User: How can a nanobody grip a patch where exposed strand backbone and a few hydrophobic side chains lie among charged residues? The target is NirD, the small subunit of a bacterial nitrite reductase.

Target: MKVATLKELPRSGGKVVKASGTLIALFNVNGTLYAIDNECPHQGGPLAEGDLKGTMVRCPWHLWQYDVTSGQCLSNPYGHVRSYPVEVTDGEVWVTIGRD

Starting nanobody: QVQLQESGGGLVQAGGSLRLSCAASGGTSGLYAMAWFRQAPGKAREFAAGITVVFESTDYEDSVKGRFTISRDNAKNTMYLQMNSLKPEDTAVYYCAATKRSTTNGPWGESLYDYWGKGTQVTVSS

Computed backbone of the complex, before any changes:
Amino acid sequence: MKVATLKELPRSGGKVVKASGTLIALFNVNGTLYAIDNECPHQGGPLAEGDLKGTMVRCPWHLWQYDVTSGQCLSNPYGHVRSYPVEVTDGEVWVTIGRD
Amino acid sequence: QVQLQESGGGLVQAGGSLRLSCAASGGTSGLYAMAWFRQAPGKAREFAAGITVVFESTDYEDSVKGRFTISRDNAKNTMYLQMNSLKPEDTAVYYCAATKRSTTNGPWGESLYDYWGKGTQVTVSS
């Protein structure tokens, strides 16, 4: 589903978007867009506001770290957030959020 | 319809430099990325370097990292490739290409590119 136009995305850092009631954090890593759940599963911190270095984002509340390409938590081997396919076409950003 | 015009190719001795230009015109609204692909004699065409339009994020094939620099002048809709420390292995036809698309694997796959220039020859002598 369409979640944003390309112009709406910040040059750096993350952007929160909403898709079917779900808050999703979008990130740009070397020209590729990645999408993960915005809610940090630790205590709900907003991952889109986290510090992004390469493919790693750090939750701003308790500094848990996630790989934005896969959703894998680097701070807890059993933790993760969902990741979502992202496509861009003709200036529009599209995210696939599963079966609807 | 996007149109792409390359310039700057030529003959240079190993160790030399060249700067390629690609001017984009026509329906350029919605472009996501521009890239240089190169085709050496007898080989498949391969990605060399790319730049995204809005964010100016760059990517390079490993064999050109540190020697090639891609840039873009937004006011002129023109992409540049500065090629330094050229080697005979860099001899190829260099194609400018553009896409309005990106996928889960990013915008650098050749199959995403719908708009192509005619190519410019770069020849590096030993």

Reply: It must cover the hydrophobic groups while giving buried polar atoms new partners. The structures and outcomes here are model predictions, untested by experiment. Numbering runs sequentially along each chain, not by an antibody scheme. Mutated residues are the binder's, and each design is compared with the parent sequence, the best so far.

User: Binder Thr52, in CDR2, rests against target Gly31. Does Thr52→Arg improve complementarity?

Reply: No, predicted binding worsens. Arginine hydrogen-bonds to the target backbone at Asn30 and Gly31, but binder Ser57 and Thr104 lose hydrogen bonds. Accommodating it may shift the loops.

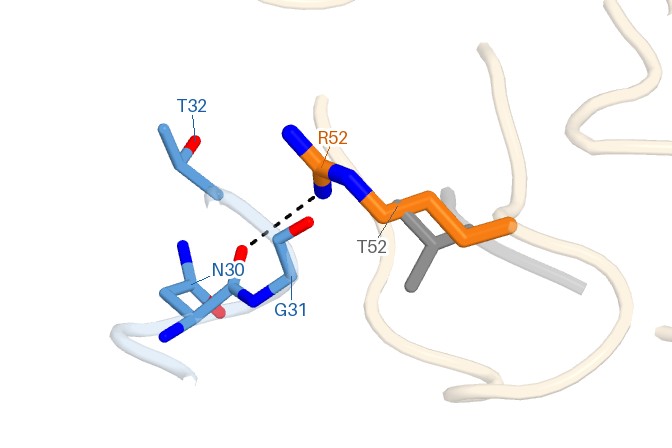
Thr52→Arg beside target Asn30, Gly31 and Thr32, with the old side chain gray, the new orange and the target blue. Here and below, any dashes link polar atoms that lie close in one sampled model; some don't hold up in repeat predictions, and the text doesn't count them.

User: Binder Tyr32 touches target Leu6, Val88 and Gly31; Ser57 meets Asn28 and Asn30; Thr58 grazes Asn30; Lys100 salt-bridges Asp90. Would Tyr32→His/Ser57→Thr/Thr58→Asp/Lys100→Trp compromise the hold?

Reply: Yes, severely in the prediction, which finds no reliable binding arrangement. Losing the tyrosine and the salt bridge could both matter, but their effects cannot be separated.

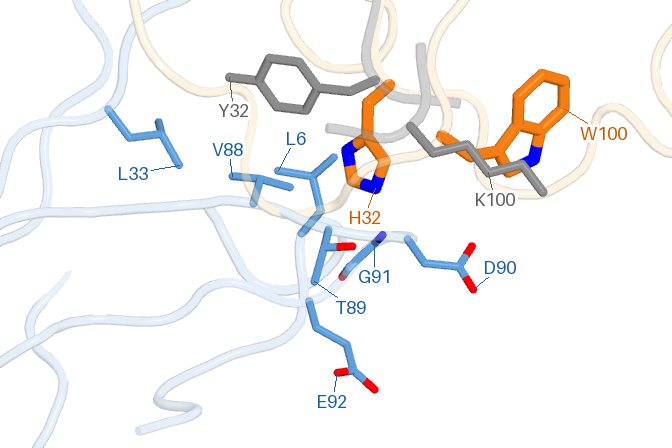
Tyr32→His and Lys100→Trp laid onto the parent's pose, near target Leu6, Val88 and Asp90.

User: Binder Val54 touches target Leu6; Phe55 covers Leu6, Leu9, Arg11 and Asn28; Thr103 skims Thr32, Val86 and Glu87; Thr104 pairs backbones with Val86. Does Val54→Pro/Phe55→Tyr/Thr103→Val/Thr104→Met favour binding?

Reply: The model disfavours it. The nanobody docks elsewhere, with Tyr55 near target Gln72 and His80, and Met104 against His42 and Trp64. Together, the mutations may spoil the original fit.

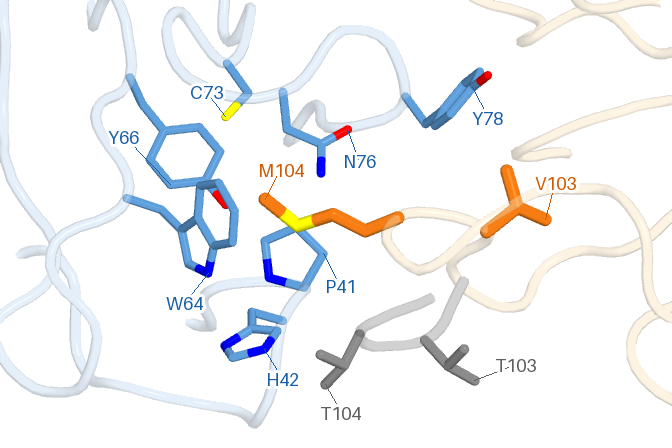
Thr103→Val and Thr104→Met near target His42, Trp64 and Tyr78, with the old binder laid onto the new pose.

User: Binder Ser57 hydrogen-bonds to target Asn28 and touches Asn30. Does Ser57→Thr alone reduce affinity?

Reply: No, predicted affinity stays about level. Threonine gives up the hydrogen bond and lies against target Asn30 and Gly31, suggesting that bond is dispensable. The parent stays.

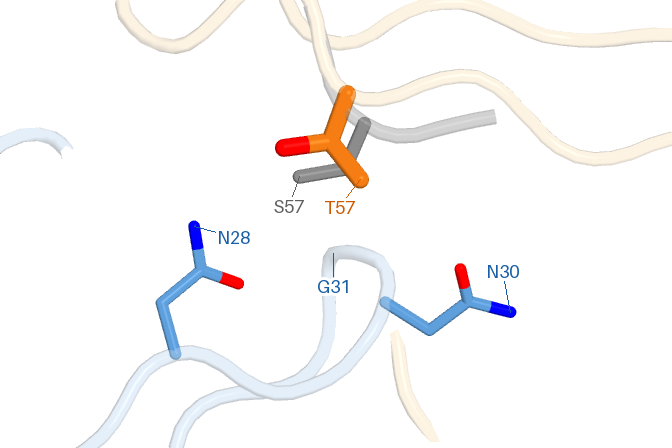
Ser57→Thr beside target Asn28, Asn30 and Gly31.

User: In CDR3, binder Ser102 touches target Val88 and pairs with its backbone. Is Ser102→Trp a favourable change?

Reply: No, it is predicted to be strongly unfavourable, with no convincing complex. The indole is probably too bulky where the backbones approach so closely.

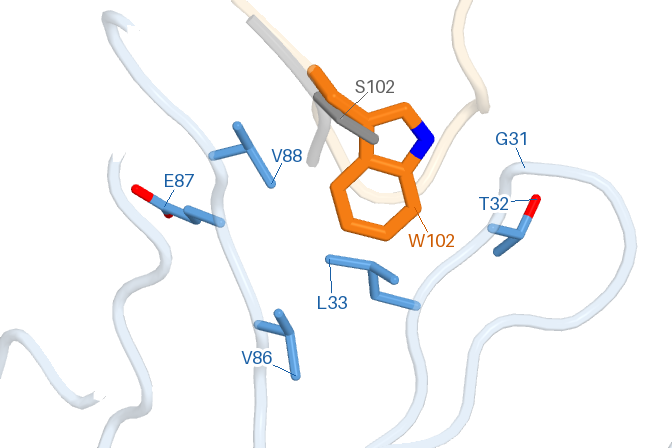
Ser102→Trp among target Thr32, Leu33 and Val88.

User: At that same contact with target Val88, what is the verdict on Ser102→Phe: tighter, looser or the same?

Reply: Far looser, by prediction, and the docking is again uncertain. Even a single rigid ring seems not to fit.

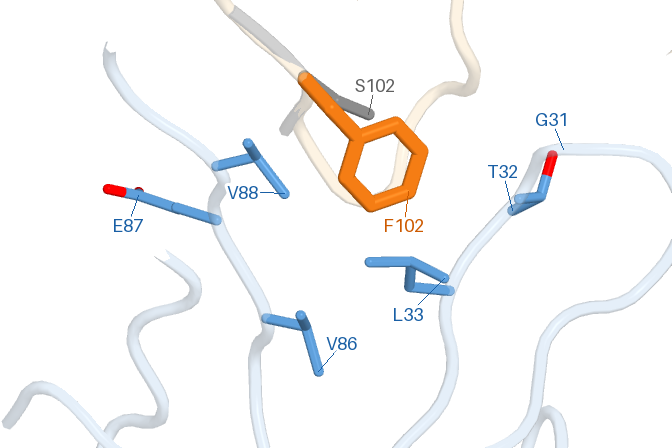
Ser102→Phe among target Thr32, Leu33 and Val88.

User: Does Ser102→Met, still facing target Val88, improve complementarity?

Reply: Yes, predicted binding improves. Methionine keeps the backbone pairing and contacts target Thr32, Leu33, Val86, Glu87 and Val88, although binder Thr104 loses its bond to Val86. A slender, flexible chain can presumably settle where rings cannot. This becomes the parent sequence.

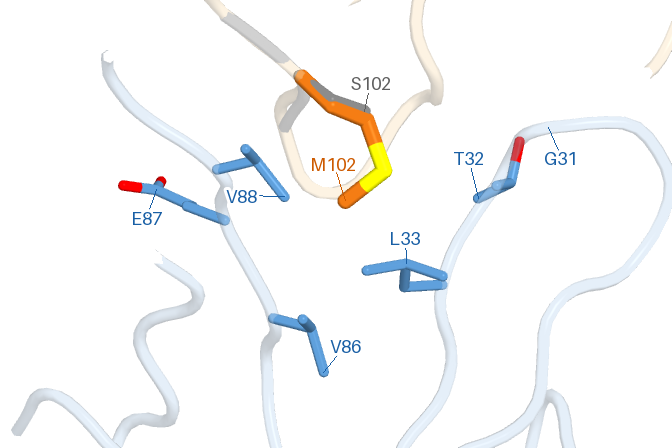
Ser102→Met among target Thr32, Leu33 and Val86 to Val88.

User: Binder Thr104 now leans on target Pro85. Would Thr104→Val compromise the hold?

Reply: Unlikely; the modelled hold barely changes. Similarly shaped valine also touches Pro85, so the hydroxyl appears to add little. The parent stays.

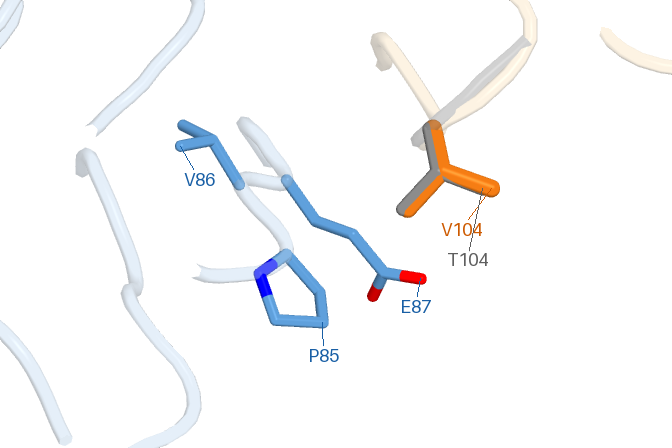
Thr104→Val beside target Pro85, Val86 and Glu87.

User: Binder Val54 touches target Leu6, and its backbone hydrogen-bonds to Arg11. Does Val54→Glu favour binding or disfavour it?

Reply: Neither, the model suggests, so the parent stays. Glutamate keeps Leu6 and salt-bridges target Lys7, but shedding water from the charges may cancel the gain.

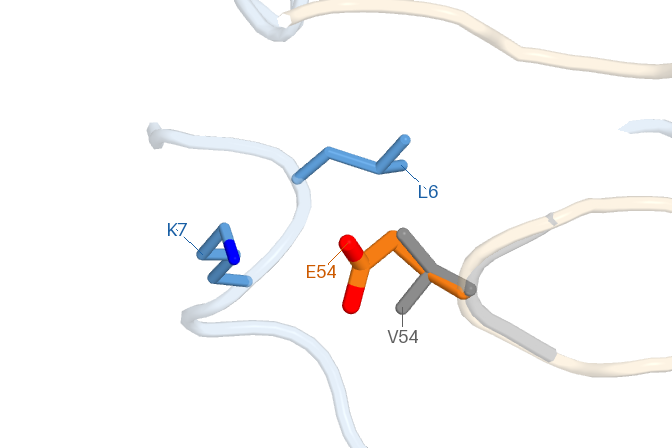
Val54→Glu beside target Leu6 and Lys7.

User: In CDR1, binder Tyr32 lies against target Leu6 and Val88 and hydrogen-bonds to the Gly31 backbone. Does Tyr32→Phe reduce affinity?

Reply: Yes, predicted affinity falls. The ring keeps both hydrophobic contacts, which points to the missing hydroxyl and its hydrogen bond as the cause.

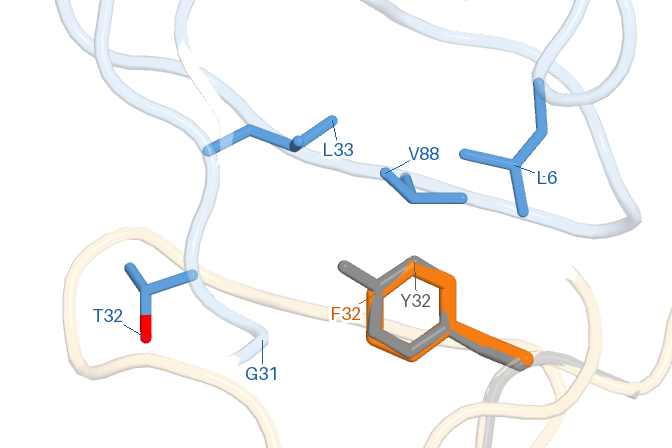
Tyr32→Phe near target Leu6, Gly31 and Val88.

User: Is Thr52→Val favourable, where the binder's threonine meets target Gly31?

Reply: No, it is computed to be unfavourable. Valine still touches Gly31, but binder Val54 and Ser57 lose hydrogen bonds to target Arg11 and Asn28. The threonine may help shape CDR2.

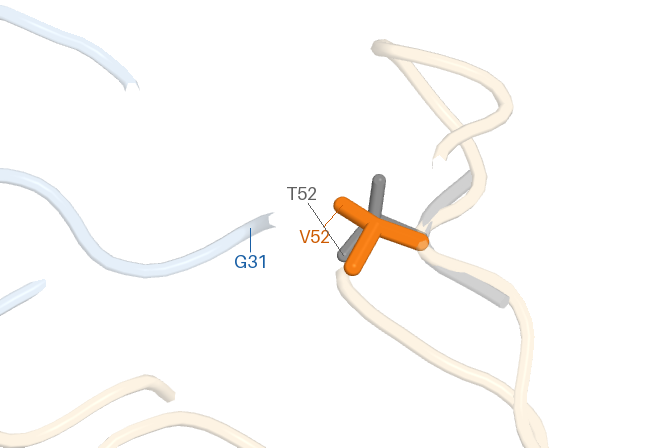
Thr52→Val beside target Gly31.

User: Binder Gly30 grazes target Asp90 and Gly91; Tyr32 holds Leu6, Val88 and Gly31; Arg101 brushes Val88 and Thr89; Thr104 touches Pro85. What is the verdict on Gly30→Leu/Tyr32→Phe/Arg101→Lys/Thr104→Ile?

Reply: Much looser in the model, which cannot place the nanobody reliably. Tyr32→Phe already costs something alone, but the others' share is unknown.

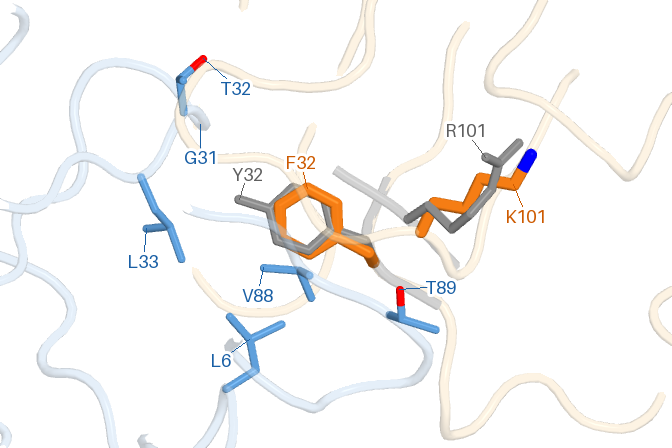
Tyr32→Phe and Arg101→Lys laid onto the parent's pose, near target Leu6, Val88 and Thr89.

User: Does Val54→Tyr improve complementarity where the binder's valine meets target Leu6 and Arg11?

Reply: Yes, modelled binding improves. Tyrosine spreads across target Leu6, Lys7 and Arg11 and hydrogen-bonds to the backbone of Lys7 and Leu9. Its broad ring and polar tip probably suit this mixed surface better than valine or glutamate. This becomes the parent sequence.

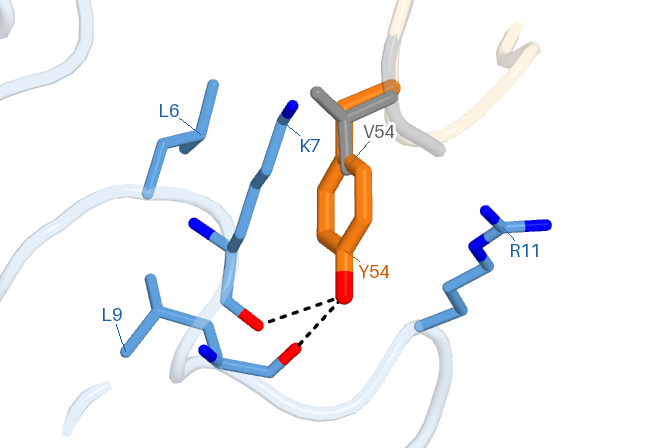
Val54→Tyr against target Leu6, Lys7, Leu9 and Arg11.

User: Binder Gly30 grazes target Asp90 and Gly91; Ser57 touches Asn30 and now hydrogen-bonds to Gly31; Thr104 touches Pro85; Asp114 has no lasting contact. Would Gly30→Thr/Ser57→Ala/Thr104→Ser/Asp114→Ala compromise the hold?

Reply: Unlikely; the predicted hold tightens. Thr30 hydrogen-bonds to target Asp90, Ala57 still touches Asn30, Ser104 restores backbone pairing with Val86, and Ala114 stays off the interface. The added bonds may help, though no single mutation can be credited. All four enter the parent sequence.

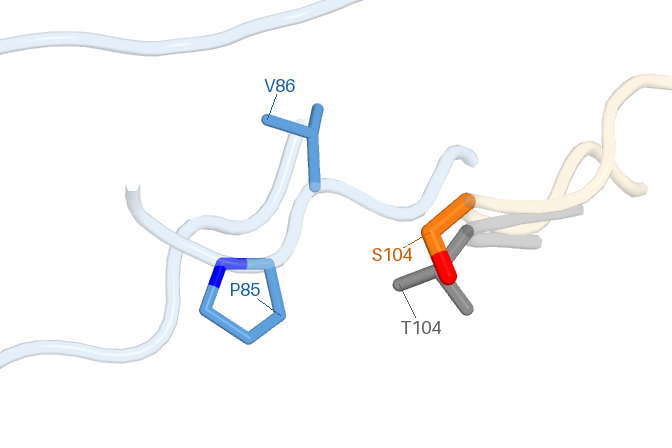
Thr104→Ser beside target Pro85 and Val86.

User: Binder Ser104 now pairs backbones with target Val86. Does Ser104→Arg favour binding or disfavour it?

Reply: Neither, by prediction. Arginine trades that bond for contact with target Pro85, suggesting a tolerant position. The parent keeps serine.

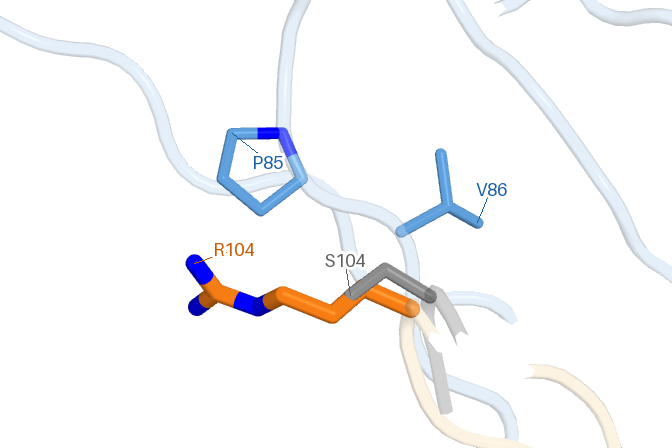
Ser104→Arg beside target Pro85 and Val86.

User: Binder Tyr32 holds target Leu6, Val88 and Gly31; Thr52 and Pro107 border Gly31; Met102 lies between Leu33 and Val88. Does Tyr32→Trp/Thr52→Glu/Met102→Phe/Pro107→Tyr reduce affinity?

Reply: Yes, predicted affinity drops sharply, and no dependable complex emerges. Crowding is plausible, since phenylalanine at 102 also fares badly alone, but the blame cannot be divided.

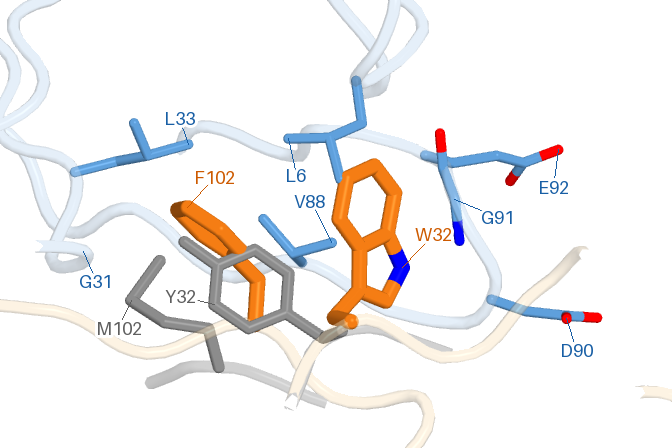
Tyr32→Trp and Met102→Phe laid onto the parent's pose, near target Leu6, Leu33 and Val88.

User: Binder Thr30 hydrogen-bonds to target Asp90; Tyr54 spans Leu6, Lys7, Leu9 and Arg11; Phe55 covers Leu6, Leu9, Arg11, Asn28 and Leu33; Gly106 skims Thr32. Is Thr30→Ser/Tyr54→Phe/Phe55→Trp/Gly106→Leu favourable?

Reply: No, the model finds it strongly unfavourable. Trp55 adds target Gly31 to its contacts, but Leu106 finds no steady partner, positions 30 and 54 lose their hydrogen bonds, and binder Lys100 loses its salt bridge to Asp90. These losses probably outweigh the gains.

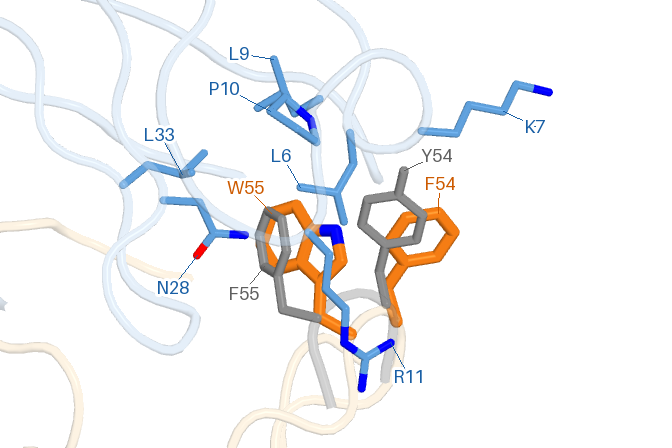
Tyr54→Phe and Phe55→Trp near target Leu6, Lys7, Leu9 and Arg11.

User: Binder Tyr32 still holds target Leu6, Val88 and Gly31. What is the verdict on Tyr32→Thr?

Reply: Far looser, as computed. Threonine only brushes Val88, while binder Thr30 and Lys100 lose their bonds to target Asp90. The tyrosine apparently steadies neighbouring contacts too.

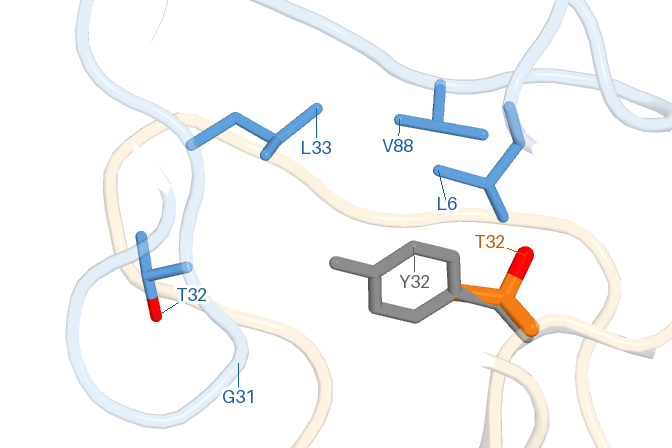
Tyr32→Thr near target Leu6, Gly31 and Val88.

User: Which design is best overall, and what does this target want?

Reply: The best carries Gly30→Thr/Val54→Tyr/Ser57→Ala/Ser102→Met/Thr104→Ser/Asp114→Ala. It is predicted to bind far better than the start, through a confidently modelled interface.

Final nanobody: QVQLQESGGGLVQAGGSLRLSCAASGGTSTLYAMAWFRQAPGKAREFAAGITVYFEATDYEDSVKGRFTISRDNAKNTMYLQMNSLKPEDTAVYYCAATKRMTSNGPWGESLYAYWGKGTQVTVSS

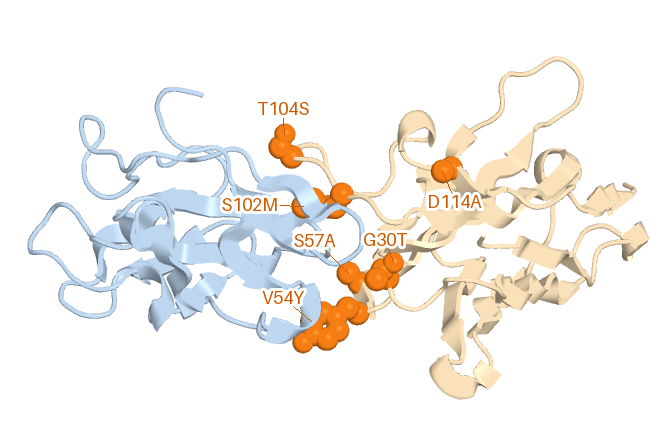
The final complex, with the target pale blue, the binder pale orange and side chains that differ from the start as orange spheres.

The predictions favour tyrosine at binder positions 32 and 54, each laying a ring against target Leu6 and hydrogen-bonding to nearby backbone. At 102 they favour flexible methionine, tucked among target Thr32, Leu33 and Val86 to Val88. Binder Phe55 covers target Leu6, Leu9 and Leu33, while binder Thr30 and Lys100 engage target Asp90, although these three are never varied alone.

Binder positions 57 and 104 appear more forgiving. The predictions argue against large rings at 102, removing the hydroxyl or ring at 32, and replacing Thr52 with arginine or valine. An extra salt bridge or hydrogen bond is not enough by itself, especially if it disturbs the contacts around it.